Engineer: The surface this binder covers on vaccinia virus glutaredoxin-1 is mostly helical, with neighbouring strands and loops, and mixes hydrophobic and charged side chains. The binder is a helical minibinder of 84 residues.

Target: MAEEFVQQRLANNKVTIFVKYTCPFCRNALDILNKFSFKRGAYEIVDIKEFKPENELRDYFEQITGGRTVPRIFFGKTSIGGYSDLLEIDNMDALGDILSSIGVLRTC

Starting binder: SPRIAQLLYQIEILITLVRAALANNPGDPNEADLNALKAALQEGGKSTDEGELERVVKGGLKRLRALLRKVAKSRAEYERAAAQ

Predicted starting complex, target first:
Amino acid sequence: MAEEFVQQRLANNKVTIFVKYTCPFCRNALDILNKFSFKRGAYEIVDIKEFKPENELRDYFEQITGGRTVPRIFFGKTSIGGYSDLLEIDNMDALGDILSSIGVLRTC
Amino acid sequence: SPRIAQLLYQIEILITLVRAALANNPGDPNEADLNALKAALQEGGKSTDEGELERVVKGGLKRLRALLRKVAKSRAEYERAAAQ
Repeated sequence: MAEEFVQQRLANNKVTIFVKYTCPFCRNALDILNKFSFKRGAYEIVDIKEFKPENELRDYFEQITGGRTVPRIFFGKTSIGGYSDLLEIDNMDALGDILSSIGVLRTC
Repeated sequence: SPRIAQLLYQIEILITLVRAALANNPGDPNEADLNALKAALQEGGKSTDEGELERVVKGGLKRLRALLRKVAKSRAEYERAAAQ
């Protein structure tokens, strides 16, 4: 069930972020990502309260990504990790370039 | 050092993402450069000299960012052609 819940939402050419809205790190990750203009259907924010029991979902995150915390962030079907990982990519000035390279951003 | 190890980890994630993006445009001329960069980072990352390792990481990041821009350009051209 956790596998199905996660895998149904992952797709090439899509960014999927699993969040809990009460988590400050989740809000900070959204602030970073919301700077970009995504193509229709290429950006999904998933509130993990939609899945019960929550610990089963977190166990699955740990199994496939090595981390059980939220935010849990996927570029395409590849996990980039959590907030600290997203922040590092952004600090490298690589975030816009990688998002463009995987085809999720609107072209003018 | 822990900082350098974190940077190498992040660079490898970015390489994985670029490789996935290239799967949608087979034969992209940037694929050979990506493979060369990955090989260079794997070899240079074995260094026990902190100064050499730092140079490997900084040089690798510079090459990766340039490659990401080229891949993004190639993808935009591919998408424009496919929209005809």

Analyst: Every structure and outcome here is predicted, and none is measured. Each step mutates the parent sequence, meaning the best binder so far.

Engineer: Does L to Y at position 14, with V to S at 71, make a better or a worse binder?

Analyst: A far worse one, by prediction. In the parent, L14 on helix 1 lies against target I89 and I98, and V71 on helix 3 meets target S101. The variant has no reliable pose, so disturbed packing is only an inference.

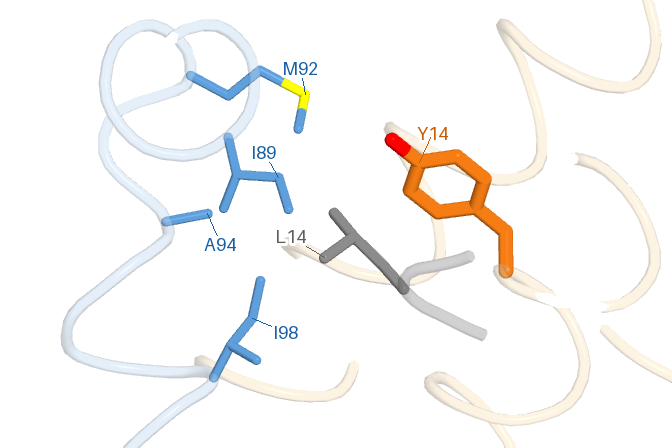
L to Y at position 14 near target I89, M92 and I98, with the old side chain gray, the new orange and target residues blue. Throughout, dashed lines are the polar contacts of just the one model drawn; the text goes by what most predictions agree on, which may be fewer bonds.

Engineer: Are Q to N at position 10, A to Y at 21 and R to N at 65 tolerated without loss of affinity?

Analyst: No, predicted affinity falls sharply. The parent's Q10 hydrogen-bonds to target D85, its A21 touches target I102, and its R65 bonds to the backbone of target M92. The shorter asparagines may not reach, and tyrosine may crowd, but the new arrangement is uncertain.

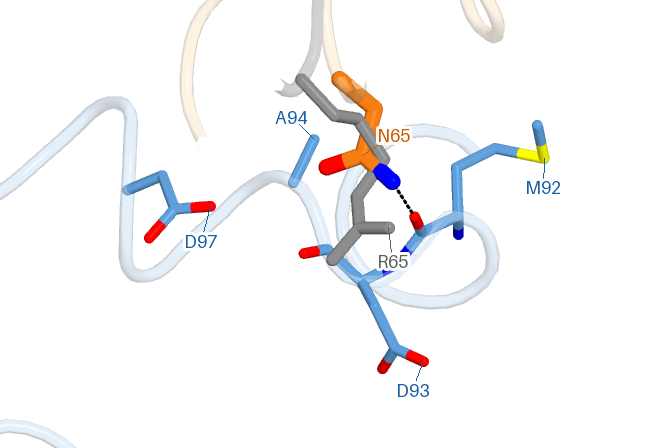
R to N at position 65, near target M92, D93 and D97.

Engineer: Would I regret ordering L to K at position 14, T to N at 16 and L to F at 17?

Analyst: Probably; predicted binding gets worse. The parent's T16 only grazes target T78, while its L17 nestles against target F75, T78 and I98. Burying lysine's charge where binder L14 sits could be costly, though no trustworthy pose confirms it.

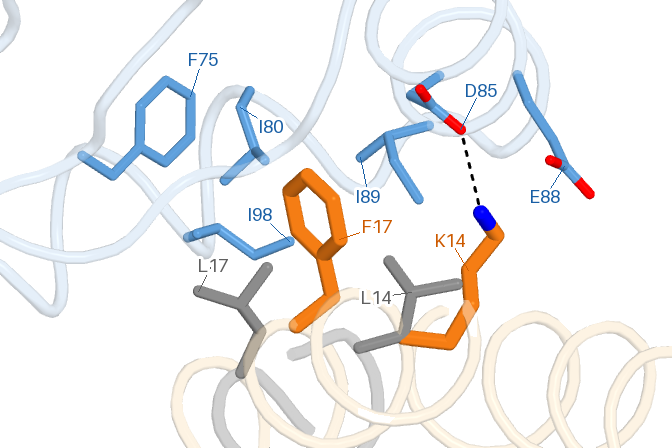
L to F at position 17 and L to K at 14, near target F75, I89 and I98, with the old binder overlaid on the new pose.

Engineer: Is the variant with L to Y at positions 7 and 17 worse than the parent sequence?

Analyst: Yes, it is predicted to be worse. Binder L7 only brushes target E88 and M92, whereas binder L17 has largely hydrophobic neighbours that may not suit a hydroxyl. Neither tyrosine can be placed with confidence.

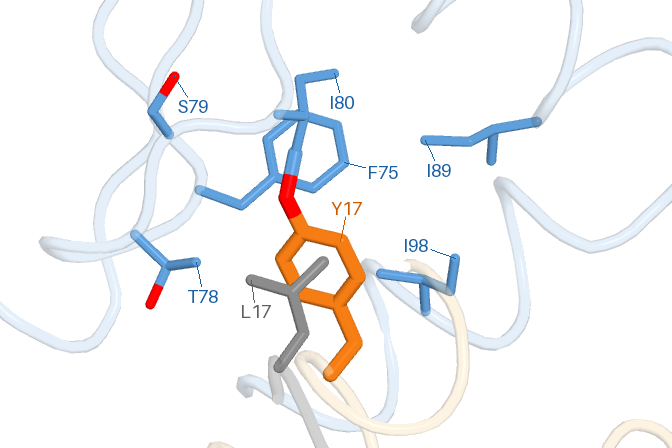
L to Y at position 17, near target F75, T78 and I98.

Engineer: Could Q to N at position 10, T to Y at 16 and R to Q at 75 give a tighter hold?

Analyst: No, the modelled hold is much looser, with no settled pose. The parent's R75, on helix 3, bonds to the backbone of target S101 and lies along target I102 and G103. Shortening it together with binder Q10 may weaken both helices' grip.

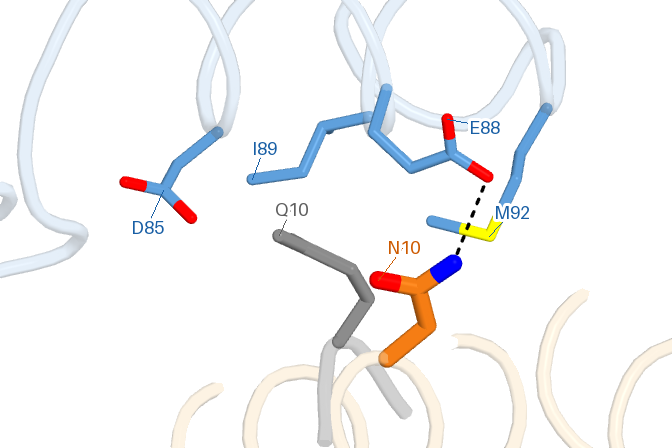
Q to N at position 10, near target D85, E88 and M92.

Engineer: Is the binder better or worse with R to I at position 3, R to K at 69 and R to S at 75?

Analyst: Much worse, as computed. The parent's R3 and R69 form salt bridges with target E88 and D97 respectively. Lysine keeps the charge, while isoleucine and serine give up charge and reach. Without a dependable structure, the cause stays open.

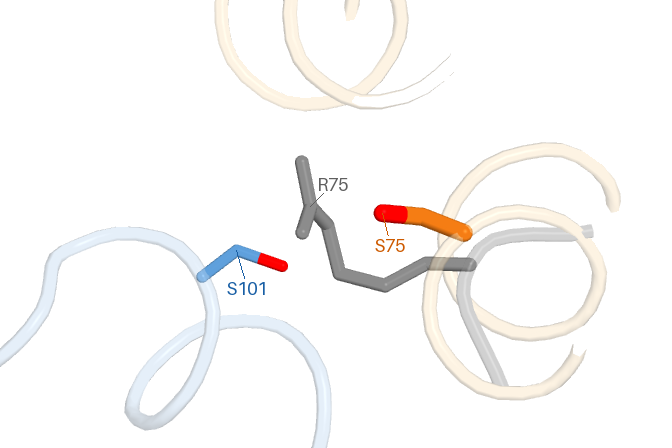
R to S at position 75, near target S101, with the old binder overlaid on the new pose.

Engineer: Does affinity survive R to M at position 65 and A to I at 72?

Analyst: No, a large loss is predicted. Methionine cannot donate the hydrogen bond that binder R65 makes, and isoleucine may be too bulky where binder A72 meets target S100 and S101. Both are guesses, since the docking is uncertain.

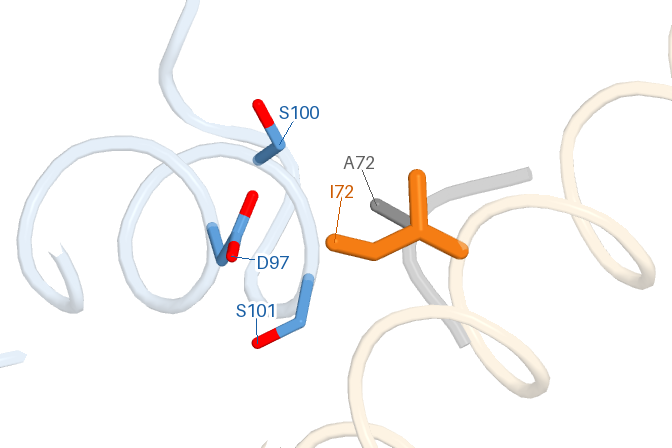
A to I at position 72, near target D97, S100 and S101.

Engineer: Would I regret Q to K at position 10, R to M at 65 and R to L at 75?

Analyst: Probably; expected binding is far worse. Both binder arginines donate hydrogen bonds to the target's backbone, which their hydrophobic replacements cannot do. No clear pose shows whether lysine replaces the bond from binder Q10 to target D85.

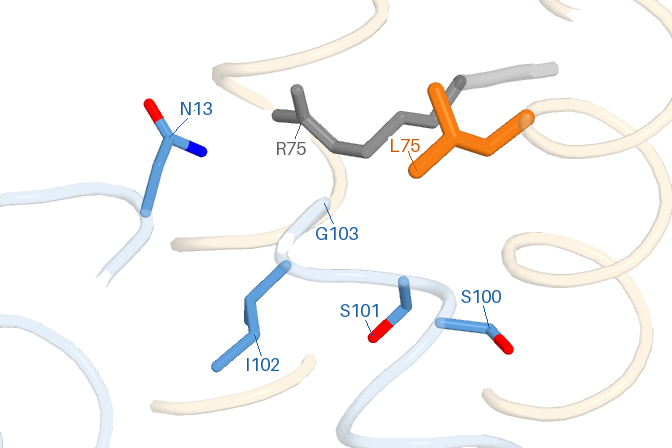
R to L at position 75, near target S101, I102 and G103.

Engineer: With L to F at position 14, L to V at 61 and R to Y at 65, is binding worse than the parent's?

Analyst: Yes, far worse in the prediction. Binder L61, on helix 3, rests on target M92, whose backbone binder R65 holds. A shorter valine and two rigid rings may spoil the fit, but their positions are unresolved.

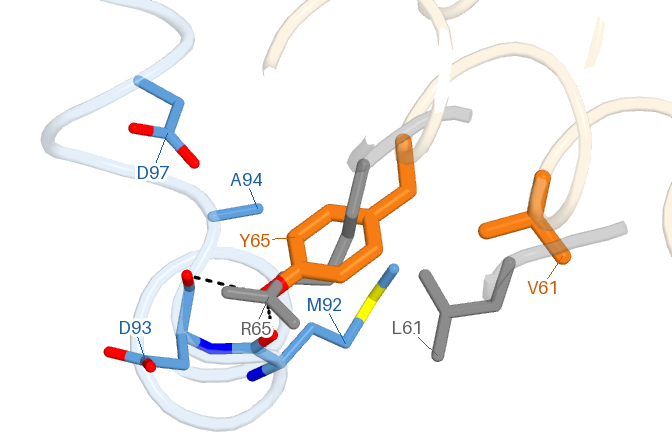
R to Y at position 65 and L to V at 61, near target M92, D93 and D97.

Engineer: Could A to H at position 72 and R to Q at 75 tighten the hold?

Analyst: No, a far looser hold is predicted. Both original residues touch target S101, so enlarging one and shortening the other may upset the fit at that helix end. Where this variant sits is doubtful.

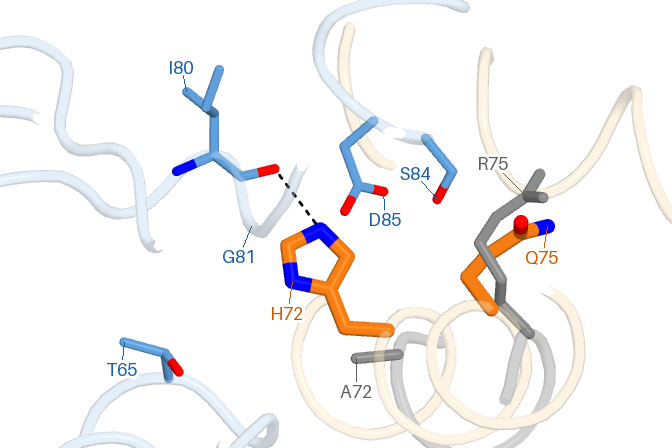
A to H at position 72 and R to Q at 75, with target I80, S84 and D85 drawn and the old binder overlaid on the new pose.

Engineer: Do E to R at position 12 and A to E at 23 make a better or a worse binder?

Analyst: A far better one, by prediction, and both carry forward. Neither helix 1 residue holds the target beforehand. Binder R12 still doesn't, but E23 hydrogen-bonds to target T78, plausibly adding an anchor on the strand, though neither mutation is tried alone. Elsewhere, binder Y9 takes over the bond to target D85, and binder Q10 switches to target E88. Binder R3 loses its salt bridge, and binder L14 leaves target I89.

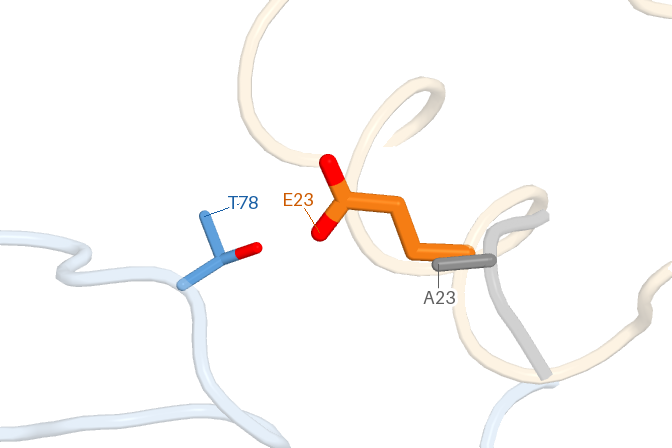
A to E at position 23, near target T78, with the old binder overlaid on the new pose.

Engineer: Are Q to E at position 6, Y to R at 9 and R to H at 75 tolerated?

Analyst: No, predicted affinity drops. Binder position 6 trades a hydrogen bond with target E88 for a like charge beside it. Binder R9 forms a salt bridge with that glutamate, but tyrosine's bond to target D85 goes. Binder H75 still touches target S101 and G103 and adds a backbone bond. The lost tyrosine bond is one possible cause.

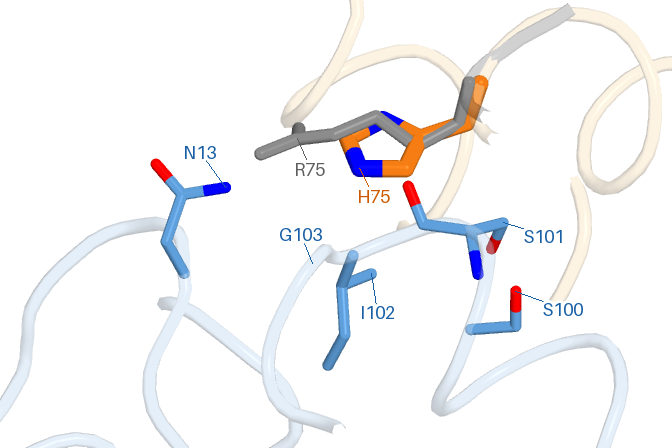
R to H at position 75, near target S101, I102 and G103.

Engineer: Would I regret ordering Q to E at position 6, L to M at 14 and R to E at 19?

Analyst: No, predicted binding improves slightly, making this the parent sequence. On helix 1, M14 touches target M92 as leucine does, E19 loses arginine's faint contact with target T78, and E6 again faces target E88's like charge. These contacts don't explain the gain, although binder E23 adds a backbone bond to target N12.

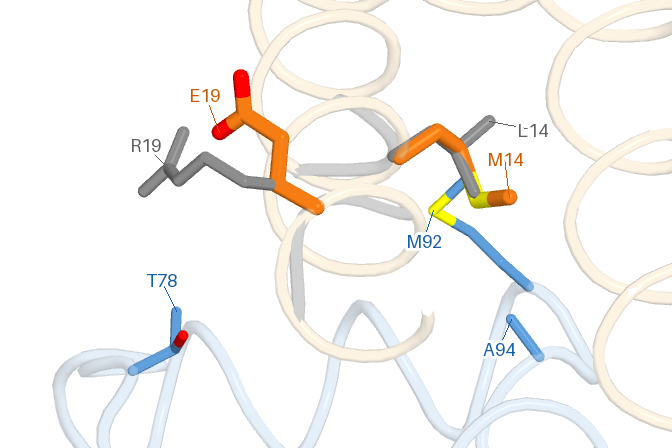
L to M at position 14 and R to E at 19, with target T78, M92 and A94.

Engineer: Is Q to K at position 10, with A to V at 20, worse than that parent?

Analyst: No, they are predicted to be comparable, and the parent stays. Binder K10 turns a hydrogen bond with target E88 into a salt bridge. Binder V20, on helix 1, reaches beyond target T78 to F75 and I98. Losses elsewhere, including the bond to target N12, may offset this.

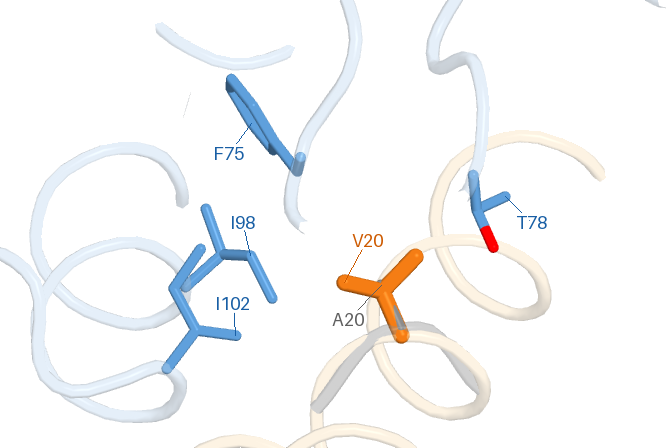
A to V at position 20, near target F75, T78 and I98.

Engineer: Could L to F at position 17, A to I at 20 and N to D at 24 give a tighter hold?

Analyst: No, the modelled hold stays similar, so none is kept. Binder F17 exchanges target F75 for A94, while binder I20 picks up target F75 and I98. Binder D24, ending helix 1, keeps asparagine's bonds with target N13. The packing seems redistributed without net benefit.

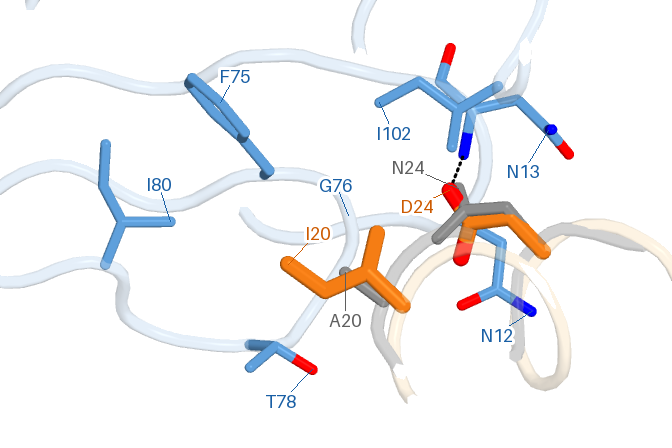
N to D at position 24 and A to I at 20, near target N13, F75, T78 and I102.

Engineer: Is the binder better or worse with Q to K at position 10, A to S at 21 and N to L at 25?

Analyst: Far worse, as computed. The binder's loop residue N25 bonds to the backbone of target S101, whereas leucine makes no lasting contact. Binder S21, barely engaged as alanine, takes up that bond. Binder K10 pairs with target D85, and binder Y9 loses target D85 and E88. Since the same lysine is tolerated alongside V20, the other mutations or the combination seem responsible.

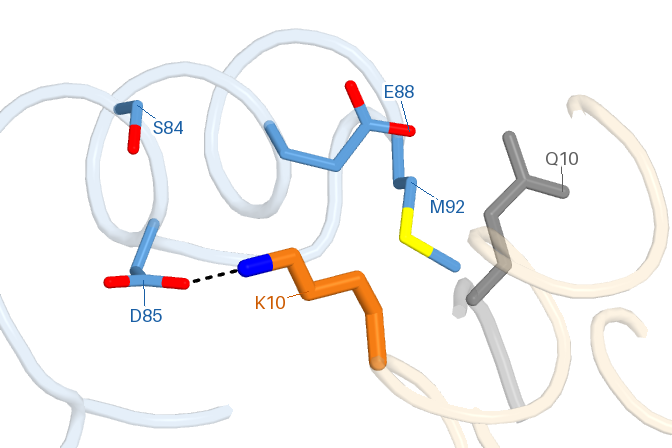
Q to K at position 10, near target D85, E88 and M92.

Engineer: Are Q to I at position 42, K to R at 62 and A to R at 76 tolerated without loss of affinity?

Analyst: Yes, predicted affinity even improves, and all are kept. Binder positions 42, on helix 2, and 62, on helix 3, have no stable target contact before or after. Binder R76 reaches target T107, which alanine does not. That may extend helix 3's footprint, but credit is uncertain: binder I13 also shifts onto target D85 and M92, and binder E23 gains target K77.

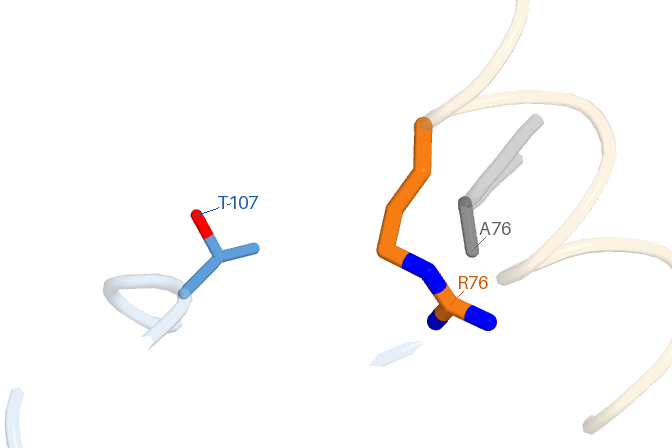
A to R at position 76, near target T107.

Engineer: Which design is best overall?

Analyst: That one, predicted to bind far better than the start. It carries the new residues E6, R12, M14, E19, E23, I42, R62 and R76.

Final binder: SPRIAELLYQIRIMITLVEAALENNPGDPNEADLNALKAALIEGGKSTDEGELERVVKGGLRRLRALLRKVAKSRREYERAAAQ

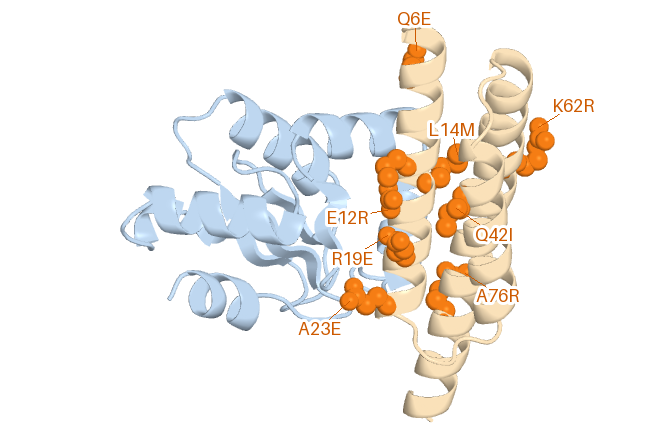
The final complex, with the target pale blue, the binder pale orange and side chains that differ from the start as orange spheres.

Engineer: What does this target want from a binder?

Analyst: The predictions favor a hydrophobic centre, with binder I13, L17, L61 and L68 covering target I89, M92 and I98. Around it they favor hydrogen-bonding side chains: binder Y9 and Q10 for target D85 and E88, and binder E23, N24 and N25 for target T78, N13 and S101. On helix 3 they favor long, charged residues, with binder R65 and R69 pairing with target D97, binder E79 with target K39, and binder R75 and R76 lying against target G103 and T107.

Extra hydrophobic bulk at binder positions 17 and 20 can be accommodated but brings no predicted gain. The predictions disfavor variants that replace binder Y9, N25, R65 or R75, enlarge A72, or put a ring or a charge at position 14. Those mutations always come with others, so each is a caution and none is a proven cause.